Scientist: The target is a MarR family transcriptional regulator from Fulvivirga: MNIFDPLDQNIKKDVKIVAALERISHAFKVLQLREGKDRQLSPIQIQIMFFIQFHAAELCTVSHLAREFDLTKATVSDAVRVLLQKGLVEKTMDSTDSRSYYIKPTVEGQREINNMKDFGMPVLKSLKGLSTDEKNNLLNALFEIIRHLNKAGVISVQRICHNCAFYEKKEGQHFCNLLKSGLADADIRMDCPEFVAGN

The starting nanobody, numbered sequentially along its chain, is: QVQLQESGGGLVQAGGSLRLSCAASGSTFGLKVFDWDRQAPGKQRELVATILVNGNTAYADSVKGRFTISRDNAKNTVYLQMNSLKPEDTAVYYCNAKLGLYTFLLLSYWGQGTQVTVSS

Computed backbone of the complex, before any changes:
Amino acid sequence: MNIFDPLDQNIKKDVKIVAALERISHAFKVLQLREGKDRQLSPIQIQIMFFIQFHAAELCTVSHLAREFDLTKATVSDAVRVLLQKGLVEKTMDSTDSRSYYIKPTVEGQREINNMKDFGMPVLKSLKGLSTDEKNNLLNALFEIIRHLNKAGVISVQRICHNCAFYEKKEGQHFCNLLKSGLADADIRMDCPEFVAGN
Amino acid sequence: QVQLQESGGGLVQAGGSLRLSCAASGSTFGLKVFDWDRQAPGKQRELVATILVNGNTAYADSVKGRFTISRDNAKNTVYLQMNSLKPEDTAVYYCNAKLGLYTFLLLSYWGQGTQVTVSS
């Protein structure tokens, strides 16, 4: 594909958008590595700590975390072992399966997460120059990209409202049957704690 | 857009009990992770108790067995039951609600605090 071909003007814009997303992804990696270096934690270790603090116990197994982050069970197991050794997480036995356990943060792990709360702020601050309409359009476009990547199998797990059993679209409006209310673009959740698959 | 209001603090004699409340209002959907922190005069703020998404709790060693955190989801209210109070429990107690934005951002919402004073 020659991006200078006049017949490919929409493809030229699409290529620039993809390149911009790649540069943003690089910024995420830089920020995660900087935060982890100061705390002797790898990026995946930080991600696991954030994830288990805010998700239900059944999502906090090595098997689910591997699916969640699109990594091998061995890679996740190694990361969890380090977190256990550092006293930042602990195992909770599954009452129905003695070979299964959930991972939860310790008080020390929670303290560490609280101390990391600002490392993502440069990305959040970069949005301040955008109007409300620009943010809404960007958010909707990003939701559609993520949904397509999930359907294509690149992202294994996605708990976005659009995929939720409680979601429906009424006359062009997003609606949540759990909340029994319409959802503005800003109300659409990418990681809803009440998510139920089935849409 | 979340506001937290603590209540229930006060003066109590050693060995007594207090129950703190933290009422959450505003955009509270999915807000399930709460901490109680405290700060005594001249000391750093410390995490006292937490309640997690599934209702599991954790406590600082200094309060284990004496303090109990609980949540009433219907009222969007979190409680701290404090029993067998000691003079060293004297502090301003802060409610903190936490919202994780996947694995990169954490938003914290803090109340204004409520004073607990335990006399000997």
């Amino acid at each position: 594909m020659n991006i200078f071909d006049p017949l490919d003007q929409n493809i030229k814009k699409d290529v620039k958008i993809v390149a911009a997303l790649e540069r943003i992804s690089h910024a995420f990696k830089v920020l995660q590595l900087r935060e982890g270096k100061d705390r002797q934690l790898s990026p995946i270790q930080i991600q696991i700590m954030f994830f288990i603090q805010f998700h239900a116990a059944e999502l906090c197994t090595v098997s689910h975390l591997a699916r969640e982050f699109d990594l091998t069970k061995a890679t996740v197991s190694d990361a969890v072992r380090v977190l256990l050794q550092k006293g930042l997480v602990e195992k909770t036995m599954d009452s129905t399966d003695s070979r299964s356990y959930y991972i939860k943060p310790t008080v020390e792990g929670q303290r560490e997460i609280n101390n990391m709360k600002d490392f993502g702020m440069p990305v959040l601050k970069s949005l301040k120059g955008l109007s409300t309409d620009e943010k809404n359009n960007l958010l909707n476009a990003l939701f559609e990209i993520i949904r397509h990547l999930n359907k294509a199998g690149v992202i294994s797990v996605q708990r976005i409202c659009h995929n939720c059993a409680f979601y429906e679209k009424k006359e062009g409006q997003h609606f949540c049957n759990l909340l029994k209310s319409g959802l503005a673009d800003a109300d659409i959740r990418m990681d809803c704690p009440e998510f139920v698959a089935g849409n | 857009q979340v506001q937290l209001q603590e209540s229930g603090g006060g003066l109590v004699q050693a060995g007594g009990s207090l129950r703190l409340s933290c009422a959450a209002s505003g955009s509270t959907f999915g807000l399930k992770v709460f901490d109680w922190d405290r700060q005594a005069p001249g000391k750093q703020r410390e995490l006292v108790a937490t309640i997690l998404v599934n209702g599991n709790t954790a406590y600082a060693d200094s309060v284990k067995g004496r303090f109990t955190i609980s949540r009433d989801n219907a009222k969007n209210t979190v409680y701290l039951q404090m029993n067998s109070l000691k003079p060293e429990d004297t502090a301003v107690y802060y409610c903190n609600a936490k919202l994780g934005l996947y694995t990169f951002l954490l938003l914290s919402y803090w109340g204004q605090g409520t004073q607990v004073t335990v006399s000997s």

Colleague: Every structure and outcome here comes from comparing predicted interfaces, and none is measured.

Scientist: The first round makes Lys32Arg, Asp35Leu, Thr50His and Thr103His in the binder. Lys32 forms a salt bridge with target Glu194, Asp35 and Thr50 lie by target Gln110, and Thr103 nestles among target Gln47, Phe50, Phe51 and Phe69. What's the binding outcome?

Colleague: A large predicted reduction, with no reliable pose. Histidine may crowd the pocket around position 103, but any of the mutations could contribute.

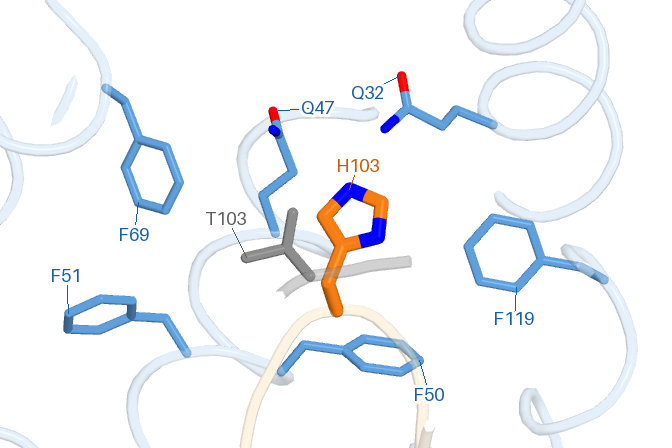
Thr103His is overlaid on the earlier pose near target Gln47, Phe50, Phe51 and Phe69, with the old side chain gray, the new orange and target residues blue. Here and below, any dashes link polar atoms that lie close in one sampled model; the discussion ignores those that don't recur across predictions.

Scientist: In CDR3, Phe104 rests against target Phe28, Leu31, Phe119 and Val123, among others. Would Phe104Val disrupt binding?

Colleague: No, predicted binding looks undisturbed, though the starting design remains the current lead. Valine only grazes that patch, but gains elsewhere may compensate, including a backbone hydrogen bond from binder Thr57 to target Lys104.

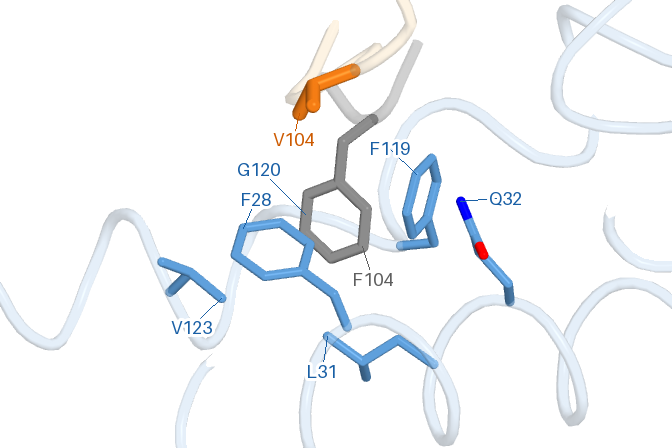
Phe104Val is shown with target Phe28, Leu31, Phe119 and Val123.

Scientist: Also in CDR3, Gly100 skims target Phe54, Tyr102 contacts target Phe51 and hydrogen-bonds to Glu68, Phe104 covers its hydrophobic patch, and Leu105 meets target Gly120. Do Gly100Asp, Tyr102Leu, Phe104Ser and Leu105Tyr improve recognition?

Colleague: No, predicted recognition worsens sharply, and no dependable pose emerges. The loop probably loses too much packing at once.

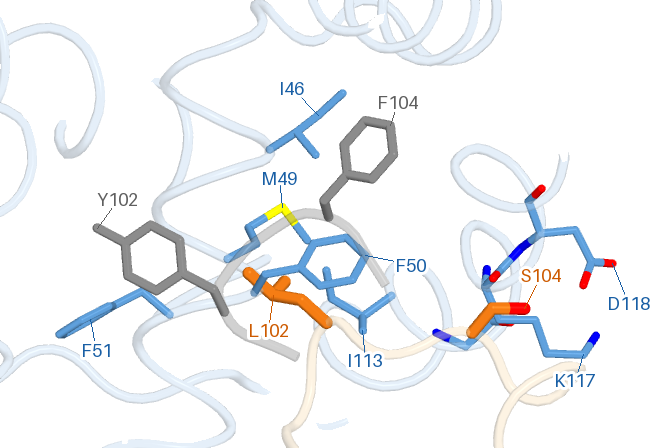
Tyr102Leu and Phe104Ser are overlaid on the earlier pose near target Phe50, Phe51 and Lys117.

Scientist: What comes of Gly30Ile, Leu52Ile, Tyr59Asn and Leu106Val? Gly30 and Tyr59 brush target Pro193 and Val107 respectively, Leu52 meets target Pro105, and Leu106 lies against target Phe54 and Lys117.

Colleague: A reduction in predicted binding. Ile30 finds no lasting partner, while the others keep theirs and Val106 adds target Phe50, so the contacts don't explain the decline.

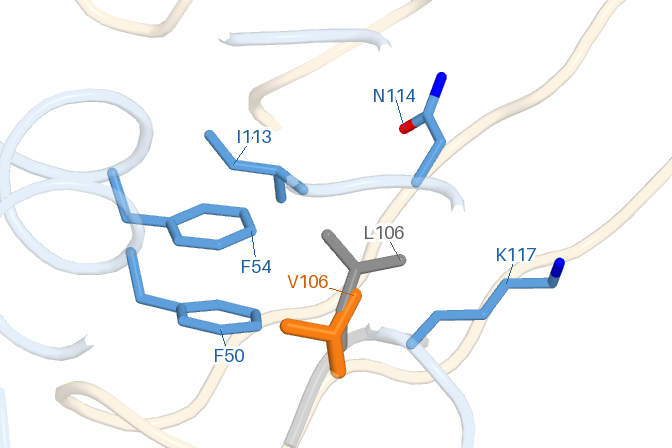
Leu106Val is shown with target Phe50, Phe54 and Lys117.

Scientist: Thr103 occupies its aromatic pocket, and Ser108 just reaches target Lys117. Would Thr103Gly with Ser108Asp disrupt binding?

Colleague: Yes, modelled binding weakens. Asp108 forms a salt bridge with target Lys117, but glycine leaves the pocket nearly empty and binder Tyr102 loses target Phe51. The lost packing probably outweighs the new charge pair.

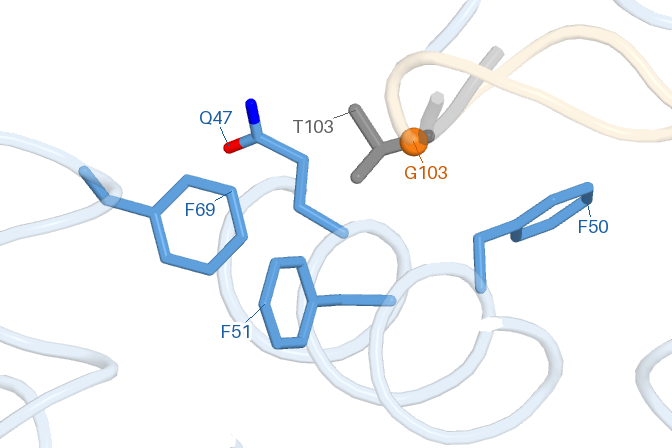
Thr103Gly is shown with target Gln47, Phe50, Phe51 and Phe69.

Scientist: Asp35 in CDR1 lightly touches target Gln110 and Asn114. Does Asp35Ala improve recognition?

Colleague: No, computed recognition worsens. Alanine still grazes Asn114, but binder Lys98 moves its hydrogen bond to that residue's backbone. The aspartate may help position the lysine.

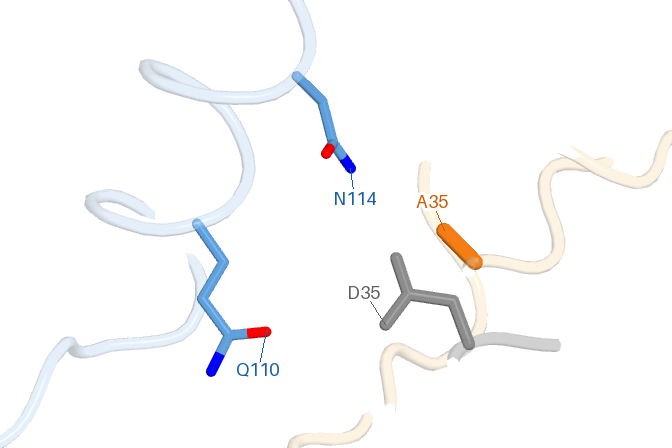
Asp35Ala is shown with target Gln110 and Asn114.

Scientist: Asn56 in CDR2 brushes target Lys104. What's the outcome of Asn56Ser?

Colleague: A predicted improvement, making this the current lead. Serine only skims target Tyr102 and Lys104, but binder Thr57 gains a backbone hydrogen bond to Lys104, and binder Leu52 reaches target Gln53. A smaller side chain may let the loop settle against the target's strand.

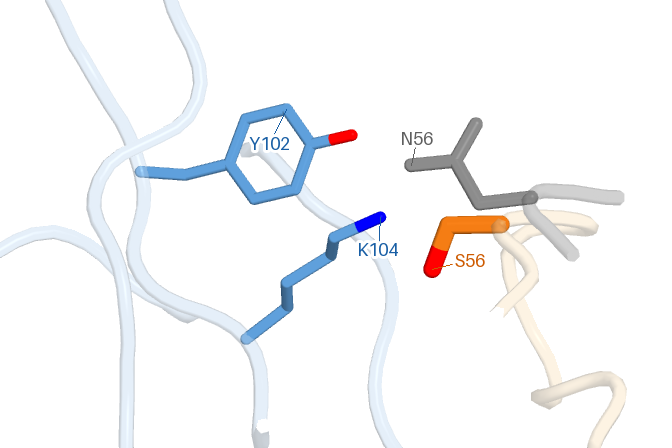
Asn56Ser is shown with target Tyr102 and Lys104.

Scientist: Thr57 now makes that bond, and Phe29 in CDR1 leans on target Arg189. Would Phe29Asp with Thr57Trp disrupt binding?

Colleague: Yes, severely in the prediction, leaving no trustworthy pose. Lost aromatic packing or a bulky tryptophan beside the strand could be responsible.

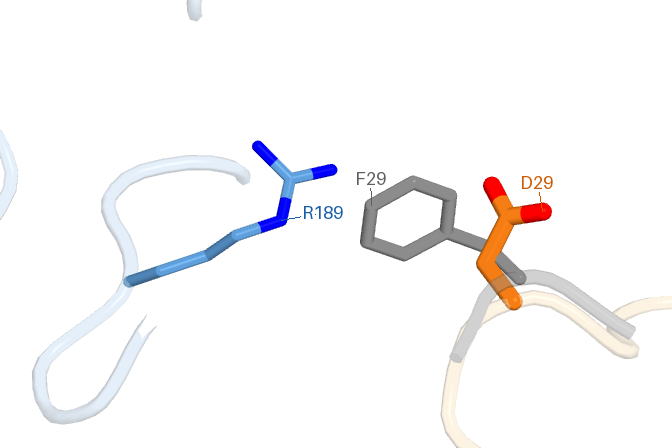
Phe29Asp is overlaid on the earlier pose near target Arg189.

Scientist: Leu99 in CDR3 grazes target Phe54. Does Leu99Glu improve recognition?

Colleague: No, predicted recognition is essentially unaffected, and the mutation isn't kept. Glutamate has no stable contact, and nearby interactions reshuffle. The leucine probably contributes little.

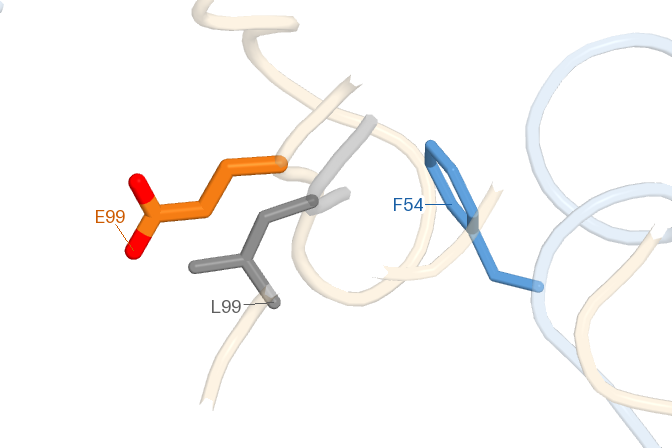
Leu99Glu is shown with target Phe54.

Scientist: In the current lead, Asp35 hydrogen-bonds to target Asn114, Leu99 skims target Phe54, Thr103 fills its pocket, and Leu105 contacts target Gly120 and Leu124. What follows from Asp35Glu, Leu99Phe, Thr103Gln and Leu105Asp?

Colleague: A large drop in expected binding, with the placement uncertain. Pocket crowding and a charge against a nonpolar surface are plausible causes, but neither is isolated.

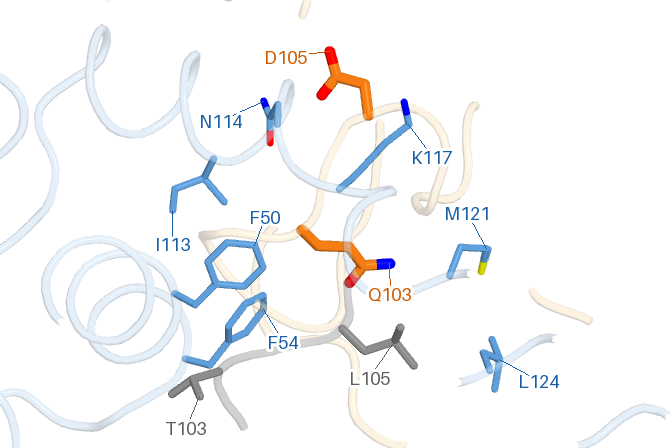
Thr103Gln and Leu105Asp are overlaid on the earlier pose near target Phe50, Phe54, Met121 and Leu124.

Scientist: Val53 in CDR2 sits against target Phe54. Would Val53Pro disrupt binding?

Colleague: Yes, predicted binding falls steeply. Proline only brushes target Gln53 and Phe54, and binder Phe29, Leu47 and Leu52 lose contacts. With these surrounding loops, its rigid backbone may spoil the fit.

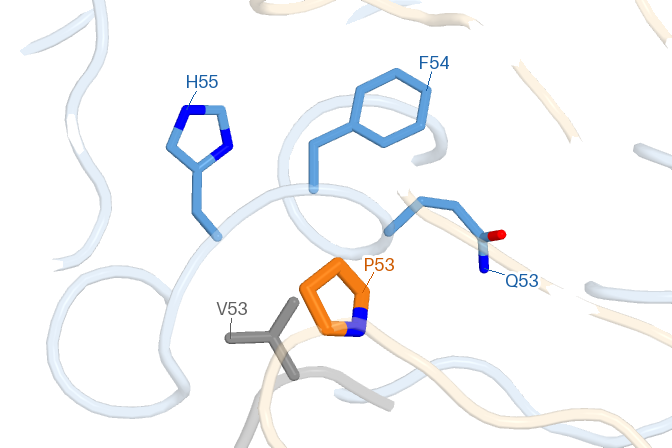
Val53Pro is shown with target Gln53, Phe54 and His55.

Scientist: Does Asp35Pro, replacing the aspartate bonded to target Asn114, improve recognition?

Colleague: No, modelled recognition worsens. Proline makes no persistent contact, the pose shifts, and binder Lys32 loses its salt bridge. As with alanine, this suggests that aspartate helps organize the interface.

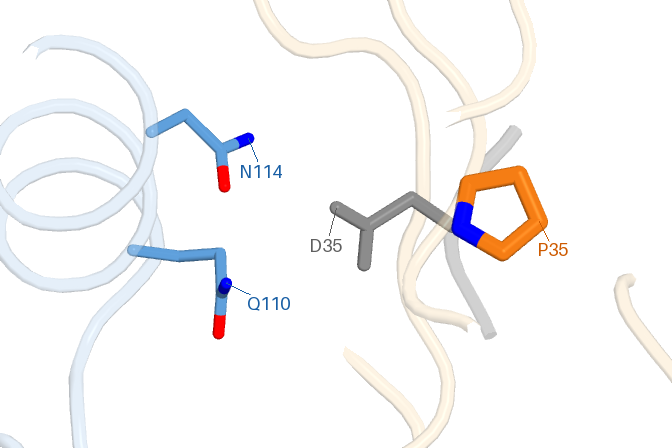
Asp35Pro is shown with target Gln110 and Asn114.

Scientist: Thr103 touches target Gln47, Phe51 and Phe69. What's the outcome of Thr103Phe?

Colleague: A large predicted reduction. The ring keeps those partners and adds target Glu68, but binder Tyr102 loses its hydrogen bond to Glu68 and its packing against Phe51. The extra bulk seems to displace a useful neighbor.

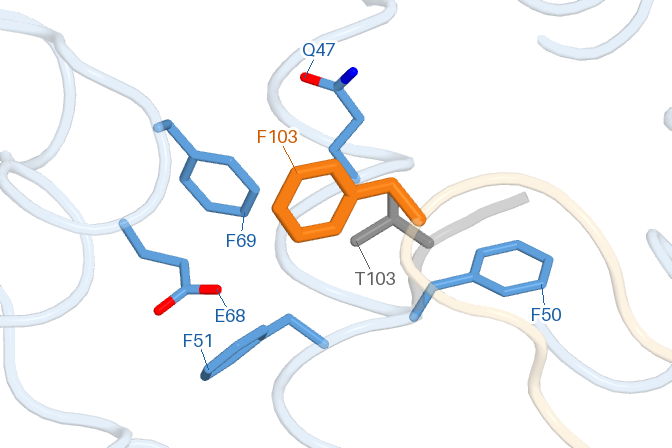
Thr103Phe is shown with target Gln47, Phe51, Glu68 and Phe69.

Scientist: Gly30 and Ser108 have no steady partners, while Val53 presses on target Phe54 and Leu99 grazes it. Would Gly30Arg, Val53Pro, Leu99Glu and Ser108Asp disrupt binding?

Colleague: No, they enhance predicted binding, and all enter the current lead. Arg30 lies along target Leu178 and Leu179, Pro53 rests on target Phe54, Glu99 brushes target Arg189, and Asp108 meets target Lys117. Binder Leu31 gains target Glu194 as Lys32 loses it. Since proline alone hurts and glutamate alone is neutral, the benefit appears to depend on context, perhaps a reseated CDR1.

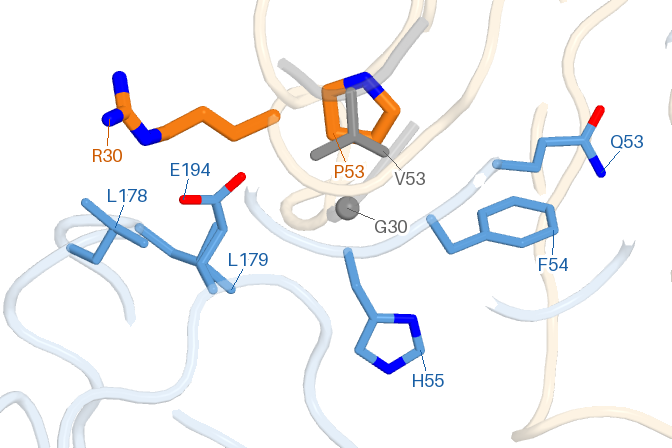
Val53Pro and Gly30Arg are shown with target Phe54, Leu178 and Leu179.

Scientist: Val33 in CDR1 contacts target Gln53 and Phe54, and Ala58 in CDR2 contacts target Thr106. Do Val33Tyr and Ala58Val improve recognition?

Colleague: No, predicted recognition worsens. Both keep their partners, and Val58 adds target Val107 and Gln110, so the contacts offer no clear cause.

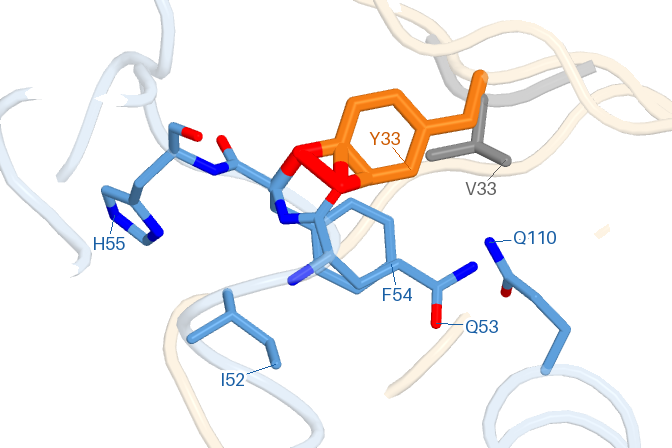
Val33Tyr is shown with target Gln53 and Phe54.

Scientist: Neither Lys32 in CDR1 nor Leu101 in CDR3 now touches the target consistently. What comes of Lys32Leu with Leu101Phe?

Colleague: A predicted improvement, and both join the current lead. Neither new side chain engages the target steadily, though binder Pro53 gains target Pro193. The effect may be indirect, through loop shape.

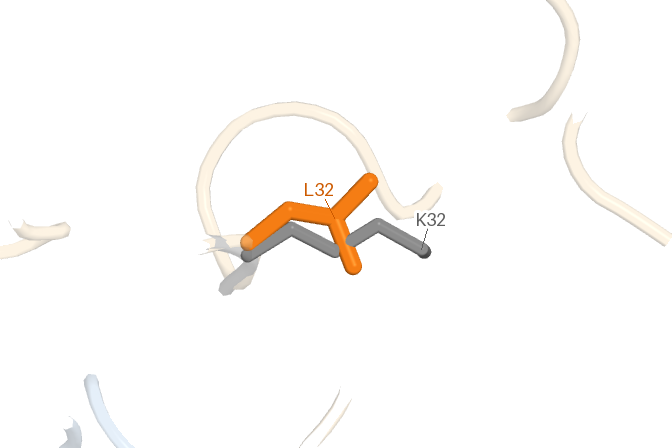
Lys32Leu is shown with no target residue close enough to draw.

Scientist: Arg30 lies on target Leu178 and Leu179, and Thr50 in CDR2 hydrogen-bonds to target Gln110. Would Arg30His with Thr50Asp disrupt binding?

Colleague: Yes, computed binding is greatly weakened. His30 merely grazes target Glu194, binder Leu31 loses much of its packing, and Asp50 touches Gln110 without the hydrogen bond. Either mutation could account for the drop.

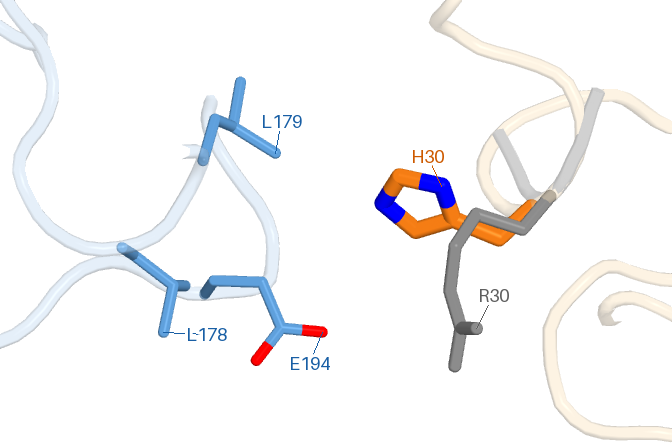
Arg30His is shown with target Leu178, Leu179 and Glu194.

Scientist: Which design is best overall?

Colleague: The one carrying Gly30Arg, Lys32Leu, Val53Pro, Asn56Ser, Leu99Glu, Leu101Phe and Ser108Asp. Its interface is confidently modelled, and it is predicted to bind far better than the start: QVQLQESGGGLVQAGGSLRLSCAASGSTFRLLVFDWDRQAPGKQRELVATILPNGSTAYADSVKGRFTISRDNAKNTVYLQMNSLKPEDTAVYYCNAKEGFYTFLLLDYWGQGTQVTVSS

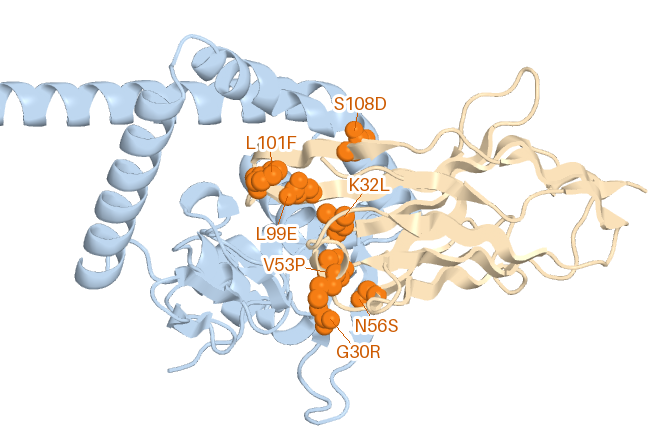
The final complex is shown with the target pale blue, the binder pale orange and the mutated side chains as orange spheres.

Scientist: What does this target want from a binder?

Colleague: The predictions favor a largely hydrophobic CDR3 against its helices. Binder Tyr102 offers a ring to target Phe51 and a hydrogen bond to Glu68, while the small, polar Thr103 fits the aromatic pocket and bonds to target Gln47. Binder Phe104, Leu105 and Leu106 extend the packing, although valine is tolerated at 104.

In CDR1, the best design lays the long Arg30 and nonpolar Leu31 around target Leu179, with compact Val33 on target Phe54. In CDR2, the predictions favor a small Ser56, with Thr57 bonded through the backbone to target Lys104 and Thr50 bonded to target Gln110. Binder Lys98 bonds to target Asn114, with Asp35 retained nearby, and the acidic Glu99 and Asp108 pair with target Arg189 and Lys117, though neither shows a benefit by itself.

The predictions argue against enlarging position 103, probably against emptying it, and against replacing Asp35, introducing Pro53 alone or stripping several hydrophobic CDR3 residues together.